Biochemist: The target is an ATP-cone domain-containing protein, with this sequence: MPGRAAAERIRKAIALVNEVADGAGDEEITPTEIAEAIRDCLELKEIEQGSNVRKYLGEALDAVSDGMPADFVAMTLYAALGALGESRPEL

The starting design is this minibinder: RRPRFPREAAKALREGAGENREARRKAMIEMYESFIEYGKEEIREAKAELEASEEEEDEEIEESKEYIKDLEEFVKKAEKRMDRLKAA

Computed backbone of the complex, before any changes:
Amino acid sequence: MPGRAAAERIRKAIALVNEVADGAGDEEITPTEIAEAIRDCLELKEIEQGSNVRKYLGEALDAVSDGMPADFVAMTLYAALGALGESRPEL
Amino acid sequence: RRPRFPREAAKALREGAGENREARRKAMIEMYESFIEYGKEEIREAKAELEASEEEEDEEIEESKEYIKDLEEFVKKAEKRMDRLKAA
Repeated sequence: MPGRAAAERIRKAIALVNEVADGAGDEEITPTEIAEAIRDCLELKEIEQGSNVRKYLGEALDAVSDGMPADFVAMTLYAALGALGESRPEL
Repeated sequence: RRPRFPREAAKALREGAGENREARRKAMIEMYESFIEYGKEEIREAKAELEASEEEEDEEIEESKEYIKDLEEFVKKAEKRMDRLKAA
């Protein structure tokens, strides 16, 4: 299923952001590394252009650039993950 | 009906509230309050969808359960962080 690859990659970005927010991981995780993880999500072609998923991913990337708290970035990425589940039709 | 993402919750932080320690503390509390409310509503909607579907597809069910678990963990962490800000 194409949505599974997107969900996994978004979850990978969330994991990095949570390590920053929790302070439990390597404290050398930089805003650049977080931004790269989000850009990797945007490279997936199965995420439709103009979709809410892409909108939230773009907002997460902007939040990193604006220096927003890690928990803000994380919540925005969870919104992207939720949008991904909403846009998968069953029939 | 997914709840609307509270984009405005961080407006004060973007507009420079972070330059003043007390203004930043208040803006962070407001951000967490908004995200906790959003997260709890999203959890309710996701659980309702899961129960109503009664789908036989294991992969979709497991993804929904994992999403709900992740949001529940985030809300608990956000509540703890907000409580610390209020106590300081």

All structures and binding effects here are computed predictions, not measurements.

For the first trial, rate the binder mutations E59->P/L71->M: do they help, hurt or make no difference?

Structural biologist: They are predicted to hurt badly. In helix 3, the binder's L71 rests against target Y78, while its E59 pairs with its own R4. The variant has no reliable placement on the target. Proline may disrupt the helix, or methionine may fit poorly, but the two effects can't be separated.

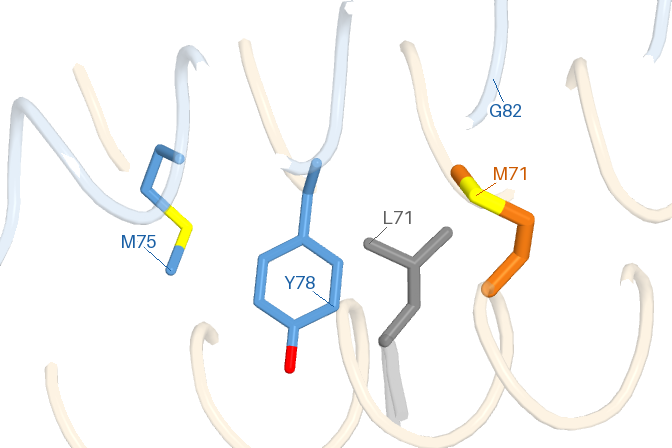
L71->M near target M75, Y78 and G82, with the old side chain gray, the new one orange and target residues blue. Throughout, dashed lines are the polar contacts of just the one model drawn; the text counts only contacts that most of the models share.

Biochemist: Which direction does binding move with R7->E/L71->Y?

Structural biologist: Sharply downward, in the prediction. In helix 1, binder position 7 trades a salt bridge with target E59 for one with target K55. The new Y71 leaves target Y78 and hydrogen-bonds to the backbone of target G82. The binder shifts, and its E63 loses a salt bridge to target R11. The new contacts apparently don't compensate, though either mutation could be responsible.

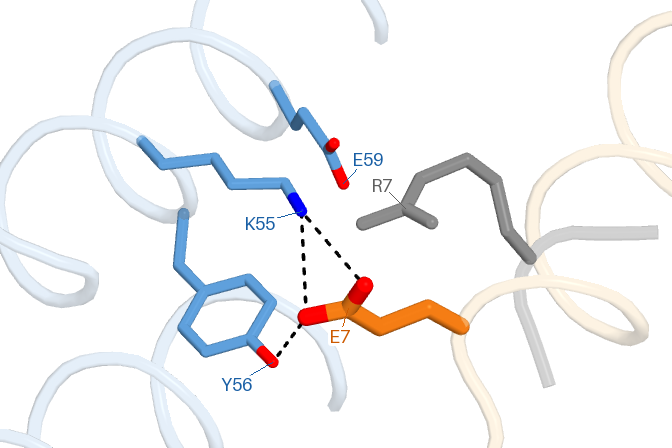
R7->E beside target K55, Y56 and E59.

Biochemist: Evaluate the effect of M31->K on affinity.

Structural biologist: Predicted affinity falls steeply. The binder's M31, in helix 2, lies against target F72, and with lysine no dependable complex emerges. Putting a charge into this oily contact probably costs too much.

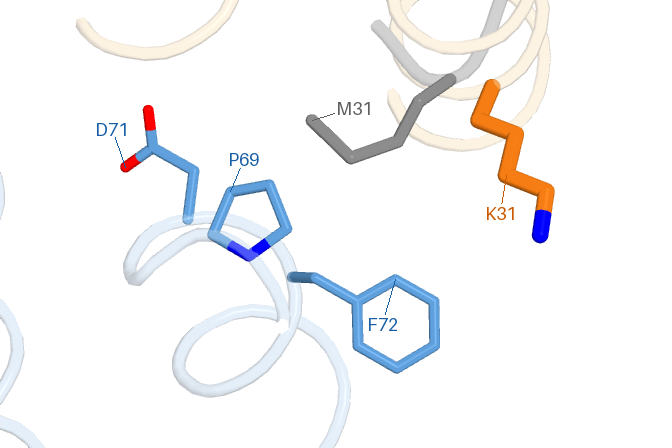
M31->K overlaid on the earlier pose, by target P69, D71 and F72.

Biochemist: Is binding enhanced by Y67->M?

Structural biologist: No, it is predicted to be greatly diminished. The binder's Y67, in helix 3, covers target L81 and G82, and the methionine variant finds no convincing position. Glycine leaves a flat patch on a helix, which may suit a ring better than a flexible chain.

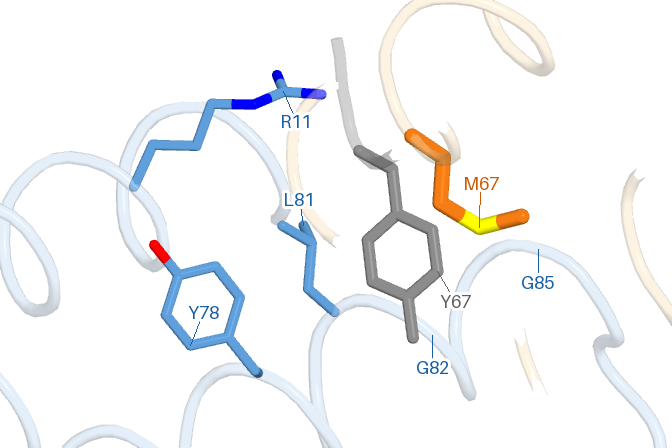
Y67->M with target R11, Y78, L81, G82 and G85.

Biochemist: Does Y38->M help, hurt or do neither?

Structural biologist: It hurts heavily in the model. The binder's Y38, in helix 2, leans on target M75, and without it the docking becomes uncertain. Aromatic rings pair well with methionine's sulfur, so hydrophobicity alone may not be enough here.

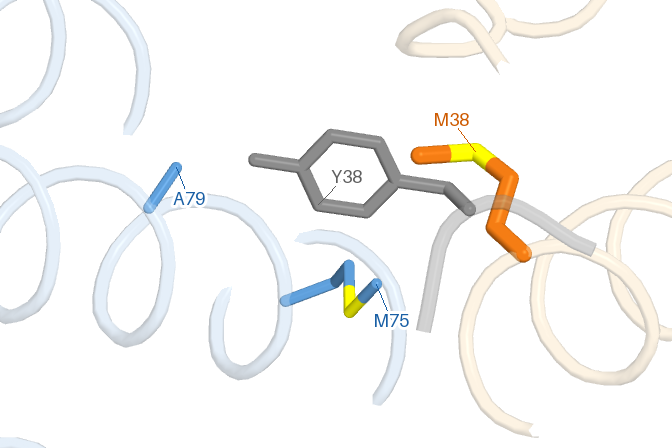
Y38->M near target M75 and A79.

Biochemist: Which way does R81->M move binding?

Structural biologist: Far downward, as computed. The binder's R81, late in helix 3, forms salt bridges with target D22 and D71 and a hydrogen bond to the backbone of target A21. Methionine can do neither and makes no lasting contact. This acidic spot seems to need a positive partner.

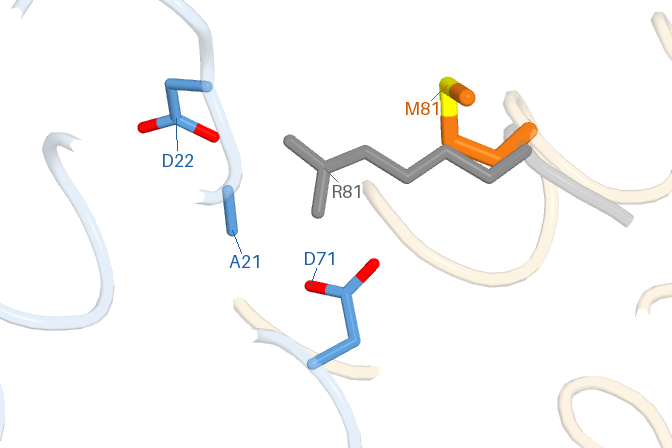
R81->M facing target A21, D22 and D71.

Biochemist: What does R7->Q do to affinity?

Structural biologist: Predicted affinity decreases. Glutamine removes the binder's like-charge encounter with target K55, but also its salt bridge to target E59, and only grazes those residues and Y56. The attraction probably outweighs the repulsion, which also fits the earlier glutamate variant.

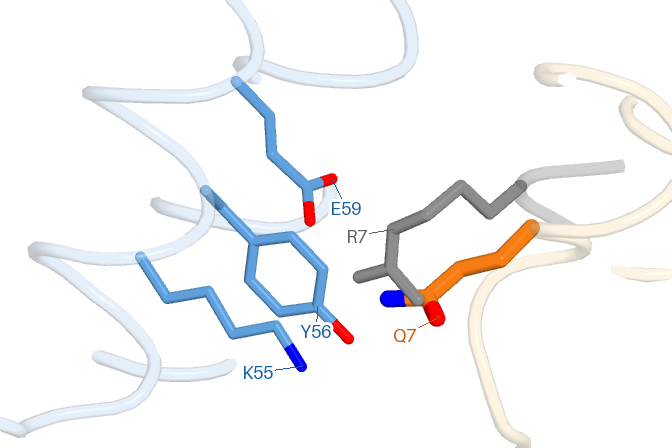
R7->Q beside target K55, Y56 and E59.

Biochemist: Does A10->Y enhance binding?

Structural biologist: Yes, the prediction improves, making this the best design so far. In helix 1, the binder's A10 touches only target F72. Tyrosine keeps that contact, extends to target A63, D66 and M68, and hydrogen-bonds to D66. The binder's R14 loses its hold on D66 and M68, but filling this space with a ring apparently matters more.

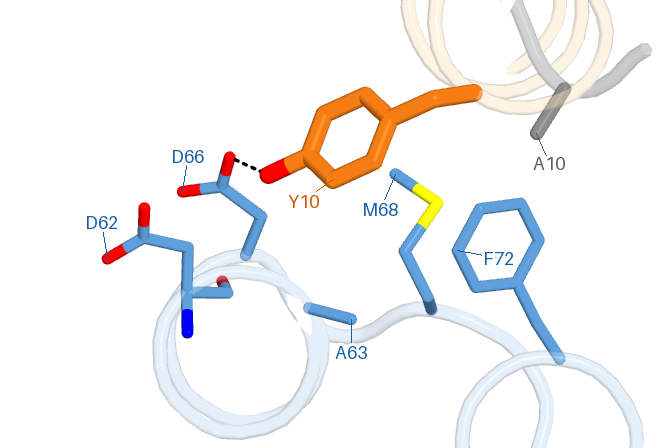
A10->Y among target D62, A63, D66, M68 and F72.

Biochemist: Building on Y10, how do you rate F5->I/L71->I?

Structural biologist: They are expected to hurt severely, and no trustworthy pose remains. In the starting design, binder F5 spans target Y56, M75, T76 and A79, and binder L71 meets target Y78. Isoleucine branches close to the backbone and might fit either site poorly, so neither mutation can be singled out.

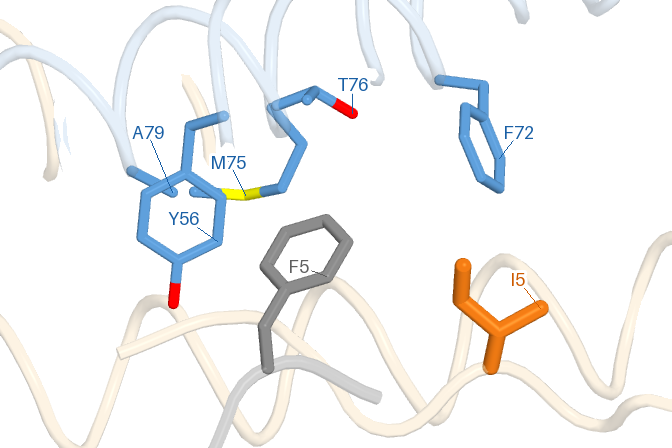
F5->I overlaid on the earlier pose, by target Y56, F72, M75, T76 and A79.

Biochemist: Where does binding go with E66->G/Y67->Q?

Structural biologist: Steeply down in the prediction, with no clear docking. The binder gives up both the E66 salt bridge to target R11 and the ring over target L81 and G82. Glycine also tends to loosen helices. Any of these could contribute.

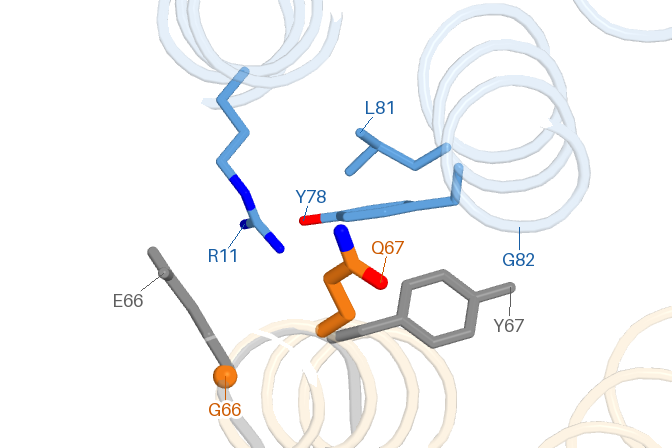
E66->G/Y67->Q overlaid on the earlier pose, by target R11, Y78, L81 and G82.

Biochemist: Evaluate E42->L.

Structural biologist: Modelled affinity increases, and this becomes the best design so far. The binder's E42, in helix 2, has no persistent target contact, and leucine merely brushes target M75. Elsewhere, binder F5 reaches target F72 and binder R14 regains target D66 and M68. The direct contact explains little, though removing a charge beside a hydrophobic surface may help.

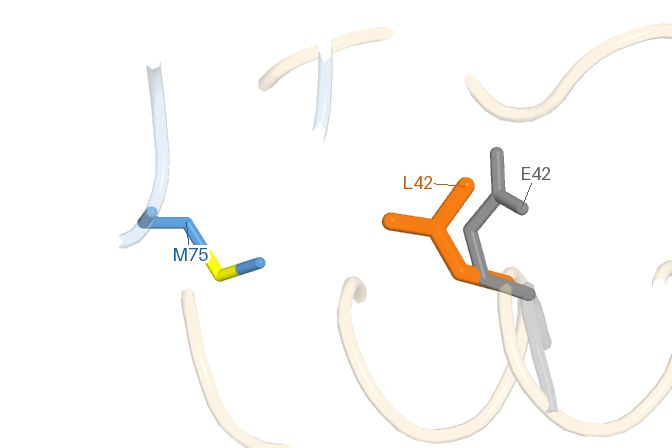
E42->L near target M75.

Biochemist: With Y10 and L42 in place, is binding enhanced by P6->L/S53->V?

Structural biologist: Yes, predicted binding is enhanced, so both mutations carry forward. In helix 1, binder L6 meets target F72, where proline has no regular contact. Binder position 53, in a loop, stays off the target either way. The pose shifts: binder P3 gains target Y56 and T76, while binder R2 loses target E86 and binder F5 leaves Y56. Leucine is the more obvious contributor, but this trial doesn't isolate it.

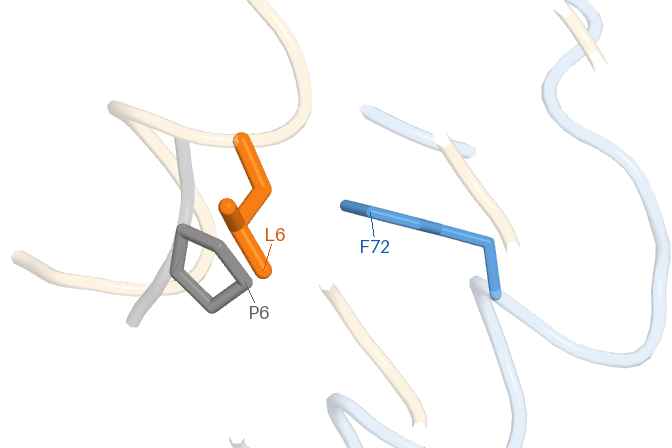
P6->L by target F72, with the old binder overlaid on the new pose.

Biochemist: Is F74->L helpful, harmful or neutral?

Structural biologist: Very harmful, by the prediction. The binder's F74, in helix 3, sits among target D71, A74, M75 and Y78. Leucine keeps all but D71, while binder R7 loses target F72 and binder M31 loses target P69, despite gains elsewhere. The smaller side chain may fill this site too loosely to hold the rest in place.

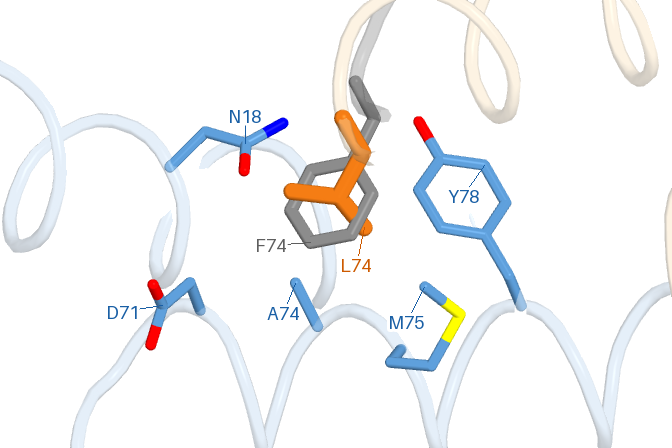
F74->L with target N18, D71, A74, M75 and Y78.

Biochemist: Which direction does binding take with Y67->F?

Structural biologist: It stays about flat in the model, so tyrosine is kept. In the best design so far, binder Y67 contacts target Y78, L81 and G82 and hydrogen-bonds to the Y78 backbone. Phenylalanine loses only that bond. Alongside the methionine result, this suggests that the ring matters and the hydroxyl is dispensable.

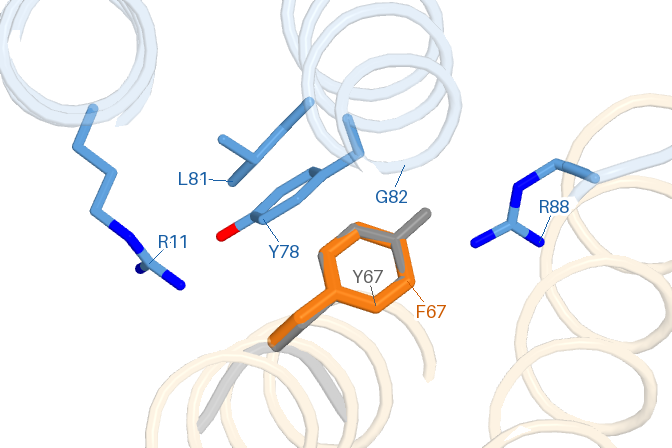
Y67->F with target R11, Y78, L81, G82 and R88.

Biochemist: How does L6->A affect affinity?

Structural biologist: Computed affinity decreases. Alanine still touches target F72, but binder P3 loses target Y56 and T76, and binder R7 loses its salt bridge to target E59. Binder Y10 regains its hydrogen bond to target D66, apparently without making up the difference. Since V53 is unchanged, leucine itself seems useful, perhaps because its bulk sets the position of helix 1.

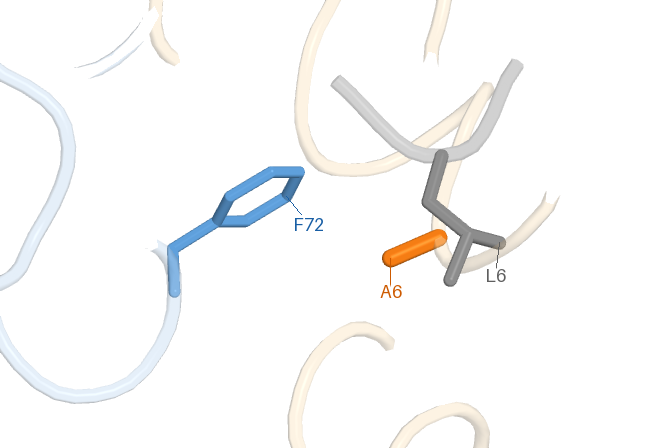
L6->A against target F72.

Biochemist: Is binding enhanced by G39->F/L42->I?

Structural biologist: No, the prediction is much worse. In helix 2, binder G39 scarcely reaches target M75, whereas phenylalanine contacts both M75 and Y78. Binder L42 by now rests on target A79, a contact isoleucine loses, and helix 1 loses contacts with target T76 and E59. The ring may crowd the interface, or isoleucine may be the wrong shape; this pair can't tell us which.

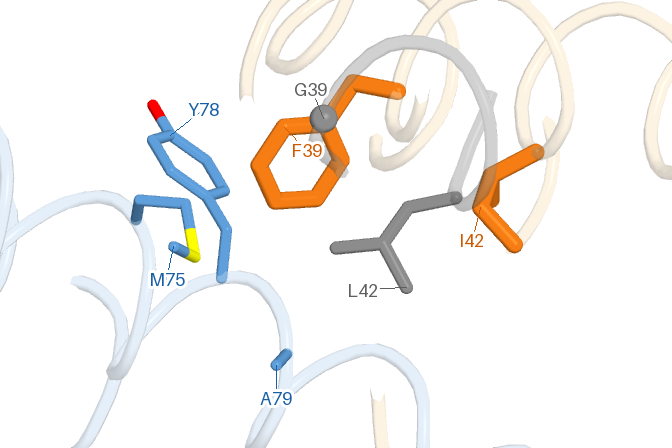
G39->F/L42->I near target M75, Y78 and A79.

Biochemist: Which design is best overall?

Structural biologist: The one carrying P6->L/A10->Y/E42->L/S53->V. It is predicted to bind far better than the start, with a confidently modelled interface. Its sequence is: RRPRFLREAYKALREGAGENREARRKAMIEMYESFIEYGKELIREAKAELEAVEEEEDEEIEESKEYIKDLEEFVKKAEKRMDRLKAA

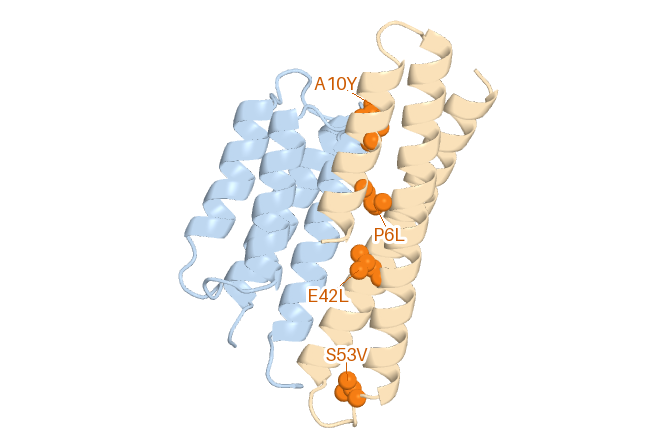
The final complex, with the target pale blue, the binder pale orange and side chains that differ from the start as orange spheres.

Biochemist: What does this target want from a binder?

Structural biologist: The predictions favor hydrophobic coverage of target M68, P69, F72, M75, Y78 and A79. On the binder, that means leucine at 6 and methionine at 31 against F72, tyrosine at 10 (which ends up against M68), and leucine at 42 by A79. They favor aromatic rings at binder positions 38, 67 and 74, with tyrosine or phenylalanine serving at 67. Binder Y32, F35 and L71 also sit in the interface, though none is tested alone.

Around that core, they favor complementary charges: binder R81 for target D22 and D71, and binder R7 for target E59, D62 and D66. Binder E66 and D70 pair with target R11 too, although their separate worth is unknown.

The predictions argue against lysine at the F72 contact, neutralizing either of those arginines, shrinking L6, or swapping the interface rings for aliphatic chains. An added contact is no guarantee either, since variants that gain one can still fare worse when others slip away.